Substitutions in a nanobody designed against HypA

The target is the hydrogenase maturation factor HypA from a Chthoniobacterales bacterium.

Target sequence: MHEFSIASGLIEKLLDFAEKNPDKKLVEVRVAIGEFTQIEEEQLRFCYESIISEMPIAGSTLTIEAVLGKVACPHCSYSGPPKYWEGVISGTPIATLECPRCGKAARASEGEECAIRSVRYTQPNEITELTR

Starting nanobody, numbered sequentially along the chain: QVQLQESGGGLVQAGGSLRLSCAVSGSIFRLLNMDWYRQAPGKQRELVASLAIVGLTDYADSVKGRFTITRDNAKNTVYLQMNSLKPEDTAVYYCHALRFSFDPEGGADHYWGQGTQVTVSS

The two are predicted to dock like this:
Amino acid sequence: MHEFSIASGLIEKLLDFAEKNPDKKLVEVRVAIGEFTQIEEEQLRFCYESIISEMPIAGSTLTIEAVLGKVACPHCSYSGPPKYWEGVISGTPIATLECPRCGKAARASEGEECAIRSVRYTQPNEITELTR
Amino acid sequence: QVQLQESGGGLVQAGGSLRLSCAVSGSIFRLLNMDWYRQAPGKQRELVASLAIVGLTDYADSVKGRFTITRDNAKNTVYLQMNSLKPEDTAVYYCHALRFSFDPEGGADHYWGQGTQVTVSS
Repeated sequence: MHEFSIASGLIEKLLDFAEKNPDKKLVEVRVAIGEFTQIEEEQLRFCYESIISEMPIAGSTLTIEAVLGKVACPHCSYSGPPKYWEGVISGTPIATLECPRCGKAARASEGEECAIRSVRYTQPNEITELTR
Repeated sequence: QVQLQESGGGLVQAGGSLRLSCAVSGSIFRLLNMDWYRQAPGKQRELVASLAIVGLTDYADSVKGRFTITRDNAKNTVYLQMNSLKPEDTAVYYCHALRFSFDPEGGADHYWGQGTQVTVSS
């Protein structure tokens, strides 16, 4: 399952952090997840919780900040929201890299995020932003 | 860095048993998918048993019911219990690990042990 692999990589980063900060208890990690990554938010949270249940970071919360997609078209200079492929199989619109103005391939300008934004501890409520 | 070292191979008569061990270095053992592969002379390396992070197992049809993969998180060790061995189980057995990245492309690094010889005499 794709989200298990993503969660495993995230948890490795958090365990490295915990080893370096043994006097603190992680209570929350905030991640940014872009729309174009096609990472399912609820599935990622489930995978995170399942893996950590027997680890030192058990009980920590995964907070997901969804980042909407934006495209920039090199053909017609459109910049803005992507075109969505409407509710076909899953019933959830799928963001595409198709220019909504001219129909040609566009580039993602936002929506490819997969990064840790911050972590939070029990006390003294410190928040440390981690990247990568 | 993940390093894998197999042990427990040897010569055994058909119908016998062996237990292979794979010692895994590093602090991330619990986050690895662990597998056993085997390669007989002149054949391609084939998956024998797989153990996912969350404990789900899978086996090649040729070994189902005879082989069992387990892990000991306290010892950072994966085992392959091999029962009812047959001459066709003769091969070099390799421990394999998958280490995943926090990356939407699903990136993974592969790690291999050096292998341990299992020989099943008739």

All structures and effects described here come from computer modelling, and none has been checked by experiment.

The first mutant, I28→L + A52→N, is predicted to weaken binding. In CDR1 of the nanobody, I28 rests against the target's E12, and leucine keeps that contact while also reaching the target's L15. Position 52, in CDR2, makes no lasting contact as either alanine or asparagine. Nearby, however, the backbone of nanobody L31 loses its hydrogen bond to the target's S8, which may outweigh the added hydrophobic contact. Neither substitution is kept.

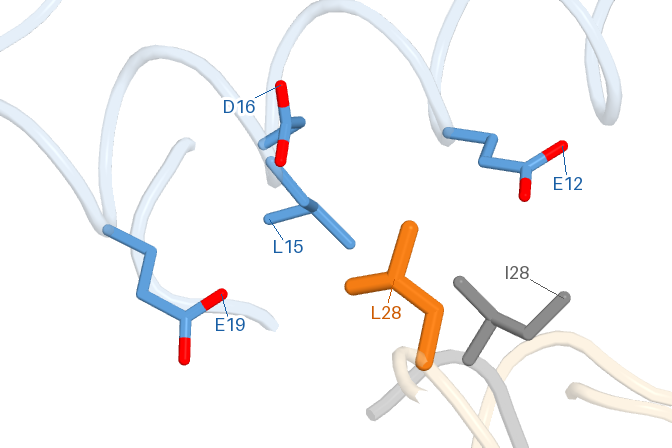
I28→L beside target residues E12, L15, D16 and E19, with the old side chain in gray, the new one in orange and the target in blue. These views use one predicted model apiece and draw its polar contacts as dashes; the discussion ignores those that don't recur across predictions.

With I28→L + I53→P, the model rates binding as far less likely than for the starting design. L28 again touches the target's E12 and L15, and the hydrogen bond from L31 to the target's S8 is again missing. In CDR2, proline trades the contact of I53 with the target's I51 for one with F4, while the neighboring V54 takes up I51. The lost bond may contribute, but the contacts do not explain the size of the drop. The starting design stands.

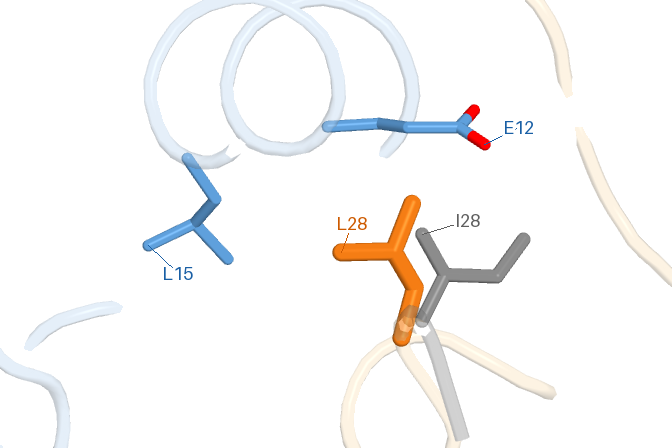
I28→L with target residues E12 and L15.

S27→K + N33→Q, both in CDR1, is expected to enhance affinity. S27 has no stable partner, whereas the long, positively charged lysine reaches the target's E19 and forms a salt bridge. Position 33 has no firm contact before or after. The new charge pair is the likeliest source of the gain, although it is not tested alone. This mutant becomes the best design so far.

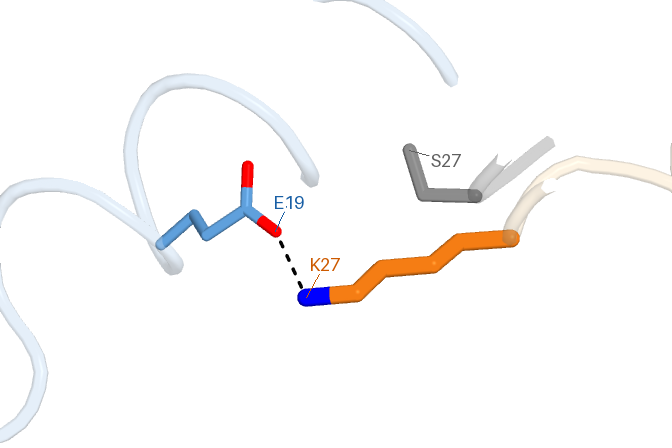
S27→K with target residue E19.

V54→L + R99→I is predicted to be severely damaging and is discarded. In the best design so far, V54 lies against the target's F4, and R99 in CDR3 forms a salt bridge with the target's E12. Isoleucine cannot pair with a carboxylate, and leucine needs more room than valine. The model finds no reliable placement for the mutant, so these explanations rest on the old contacts.

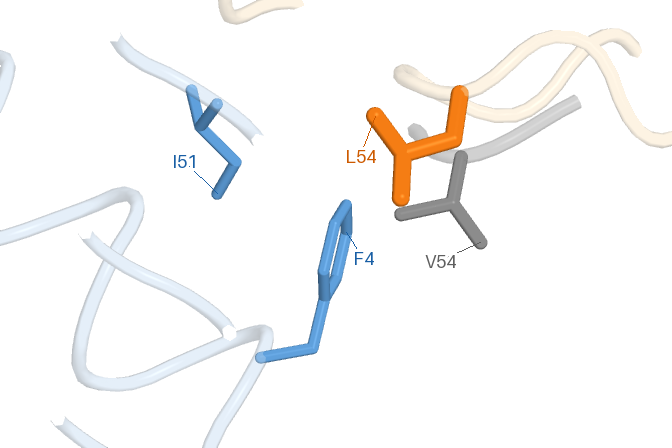
V54→L with target residues F4 and I51.

The mutant I28→L + S101→K scores about level with the best design so far and is not adopted. Here leucine simply preserves the contact with the target's E12. In CDR3, S101 only grazes the target's S5, I6 and G9, and lysine does likewise, finding no acidic partner.

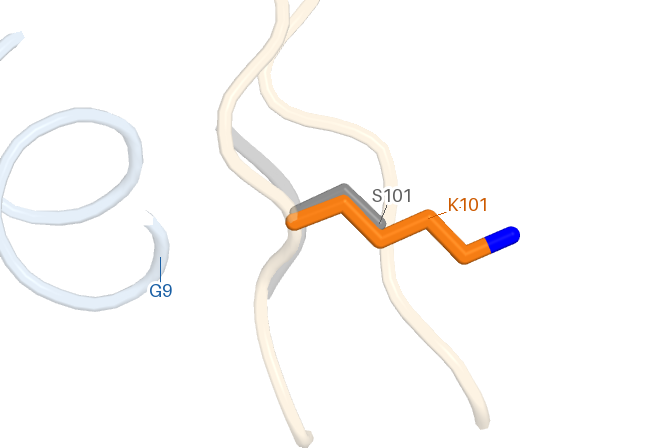
S101→K with target residue G9.

A large loss of affinity is predicted for L31→P + G106→F, which is dropped. The nanobody's L31 hydrogen-bonds to the target's S8 through its backbone and sets its side chain against I11, E12 and M55. Proline is shorter, lacks an amide hydrogen and restricts the backbone, so it could disturb both roles. In CDR3, G106 brushes the target's H2, where a phenyl ring may be hard to accommodate. The modelled complex is too uncertain to show which matters more.

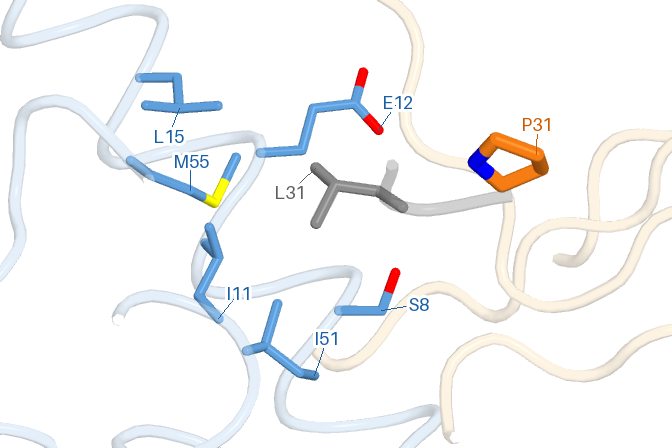
L31→P laid onto the earlier design's pose, with target residues S8, I11, E12, L15, I51 and M55.

V54→L + R99→H scores far below the best design so far and is also set aside. Histidine is shorter than arginine and mostly neutral, making it a poor replacement in the salt bridge to the target's E12. Once more, no dependable binding mode emerges. Because both R99 mutants also enlarge V54, next to the target's F4, the damage cannot be assigned to the lost charge alone.

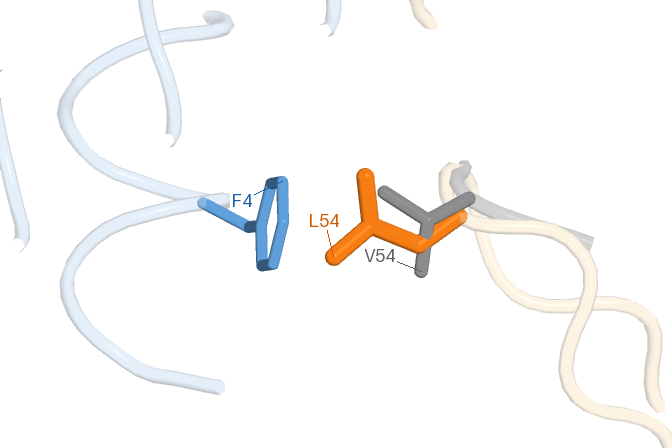
V54→L laid onto the earlier design's pose, with target residue F4.

By the model, F102→D + D103→Y is much less likely to bind. F102 in CDR3 nestles among the target's I6, G9, L10, K13, V31, C114, A115 and I116, a largely nonpolar pocket between helix and strands. Aspartate would leave much of it empty and bury a charge. The nanobody's D103 only skims the target's I6 and C114, so tyrosine there probably cannot compensate. The mutant has no trustworthy placement and is rejected.

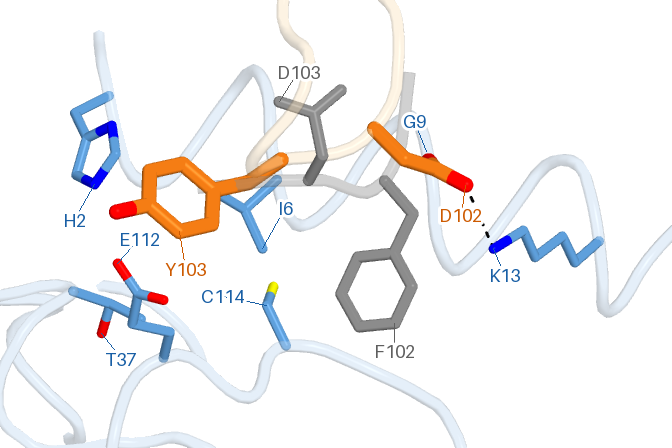
F102→D and D103→Y with target residues H2, I6, G9, K13, T37, E112 and C114.

L31→D + F102→Q is likewise expected to reduce affinity sharply and is not retained. Aspartate brings a negative charge to where leucine met the target's I11, M55 and acidic E12. Glutamine, though neutral, is a polar substitute for the ring in the F102 pocket. The model cannot settle on a complex, plausibly because both hydrophobic anchors are gone.

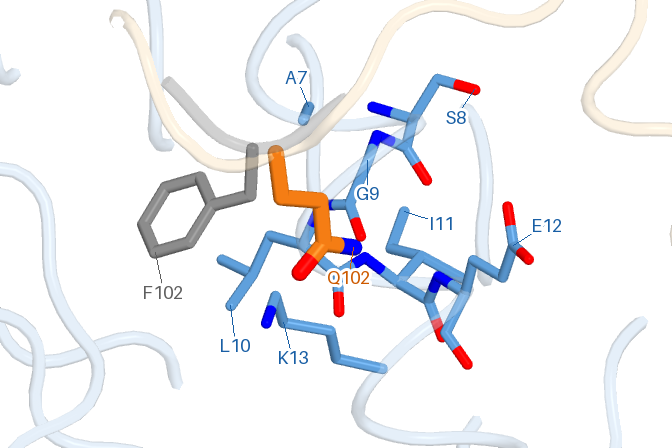
F102→Q laid onto the earlier design's pose, with target residues A7, S8, G9, L10, I11, E12 and K13.

The combination I53→P + L98→T is predicted to be advantageous and becomes the best design so far. This time proline retains the contact with the target's I51 and adds F4. Its neighbors join in, A52 meeting the target's F4 and V54 reaching C47 and I51, which suggests a CDR2 loop better seated on this nonpolar patch. Position 98, in CDR3, has no consistent contact as leucine or threonine. Since P53 fared badly alongside L28 in the starting design, any benefit from it seems to depend on the surrounding sequence.

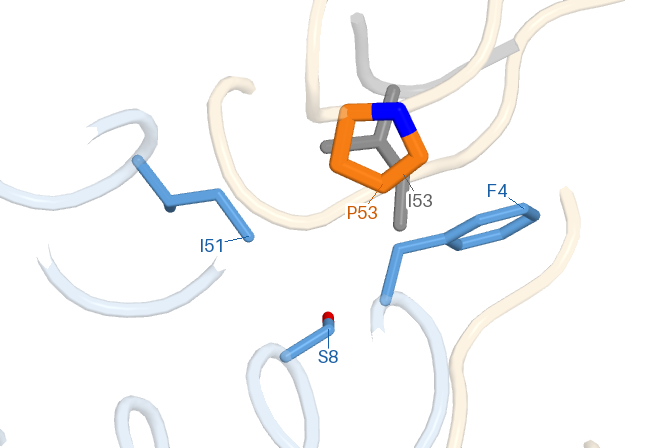
I53→P with target residues F4, S8 and I51.

Predicted binding weakens greatly with I28→A + Q33→M, and the mutant is abandoned. Alanine still touches the target's E12, while methionine gives up the faint contact of Q33 with the target's F4. The larger changes lie elsewhere: L31 loses its hydrogen bond to the target's S8, and V54 parts from the target's C47. A small residue at 28 may support CDR1 less well, though the change at 33 could also be responsible.

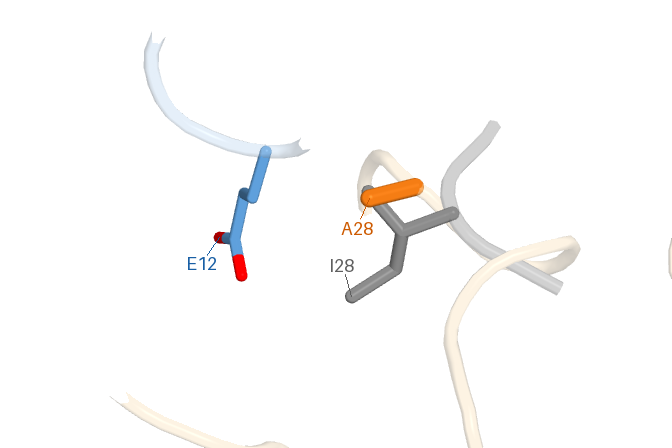
I28→A with target residue E12.

M34→I + A52→N scores above the best design so far and takes its place. Position 34, in CDR1, stays out of steady contact with the target, and asparagine at 52 leans on the target's F4 as alanine did. The contacts do not account for the gain. N52 was also part of the unfavorable first mutant, so it is not helpful in every combination.

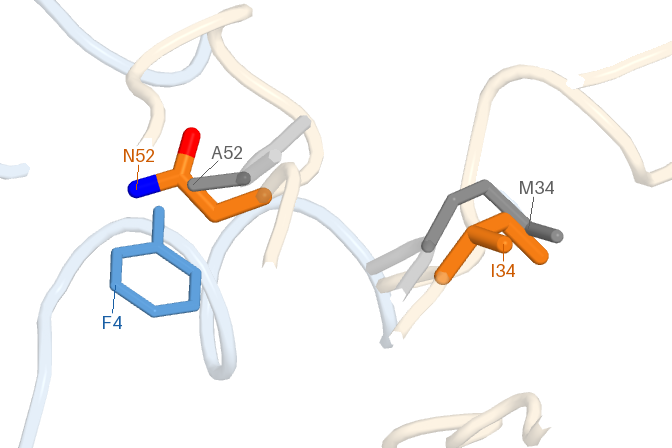
A52→N and M34→I with target residue F4.

I28→L + S101→H is predicted to be tolerated, without a gain, and is not carried forward. Leucine maintains the contact with the target's E12. Histidine stays lightly in touch with the target's S5 and G9 but loses serine's marginal contact with I6.

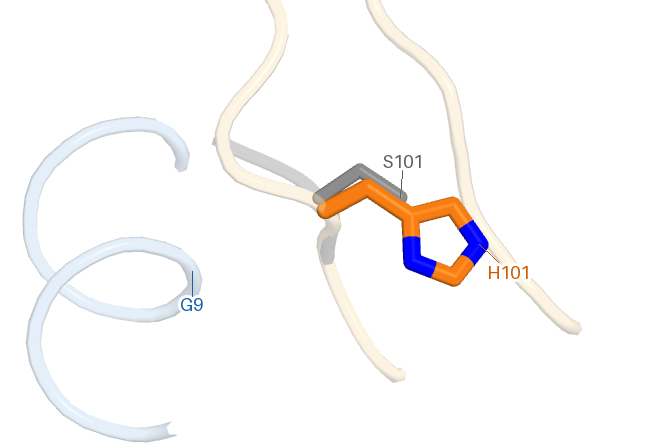
S101→H, from the mutant that also carries L28, with target residue G9.

Expected affinity is about unchanged by S101→H + E105→S, so the best design so far remains. H101 again just reaches the target's S5 and G9. In CDR3, E105 has no regular partner and serine merely grazes the target's M1, suggesting that this negative charge contributes little.

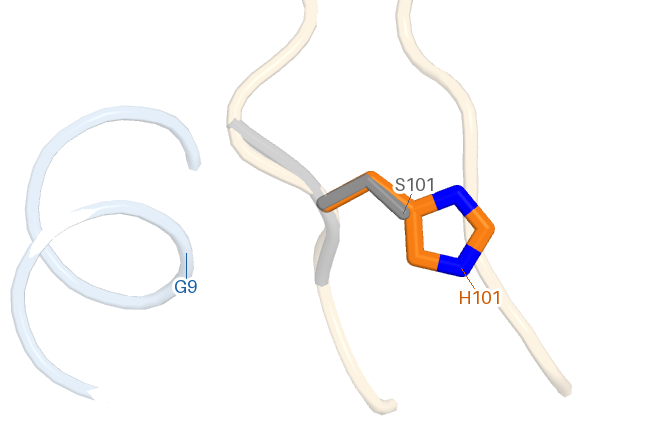
S101→H, from the mutant that also carries S105, with target residue G9.

L56→N + S101→H makes no clear difference to predicted binding and is not kept. Neither leucine nor asparagine at 56, in CDR2, engages the target steadily, and H101 makes the same glancing contacts with the target's S5 and G9. Both positions appear peripheral.

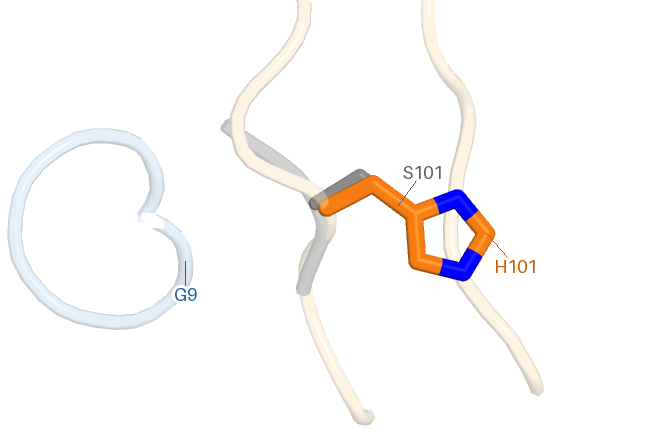
S101→H, from the mutant that also carries N56, with target residue G9.

The best design overall carries S27→K + N33→Q + M34→I + A52→N + I53→P + L98→T. It scores far above the starting nanobody, and the model is confident of its interface.

Final sequence: QVQLQESGGGLVQAGGSLRLSCAVSGKIFRLLQIDWYRQAPGKQRELVASLNPVGLTDYADSVKGRFTITRDNAKNTVYLQMNSLKPEDTAVYYCHATRFSFDPEGGADHYWGQGTQVTVSS

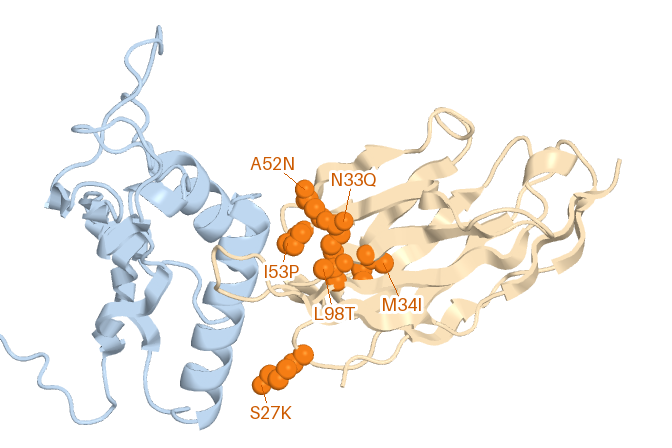
The whole final complex, with the target in pale blue, the nanobody in pale orange and side chains that differ from the start as orange spheres.

Against HypA, the predictions favor hydrophobic anchors flanked by positive charges. In the nanobody, F102 fills the pocket around the target's L10, V31 and I116, with F100 covering the target's F4, S5 and S8, and P104 its T37 and C114. Nanobody L31 meets the target's I11, E12 and M55, and its backbone bonds to S8. Long basic side chains at nanobody positions 27 and 99 pair with the target's E19 and E12, respectively. In CDR2, the compact run of N52, P53 and V54 covers the target's F4, C47 and I51. Nanobody positions 56, 101 and 105 accept the polar replacements tried, and 28 is best left as isoleucine, since leucine never accompanies a gain.

The predictions disfavor polar residues at nanobody position 102, proline or aspartate at 31, alanine at 28, loss of R99 together with a larger residue at 54, and changes that cost the hydrogen bond to the target's S8. Because every mutant carries two substitutions, these preferences are inferences from pairs.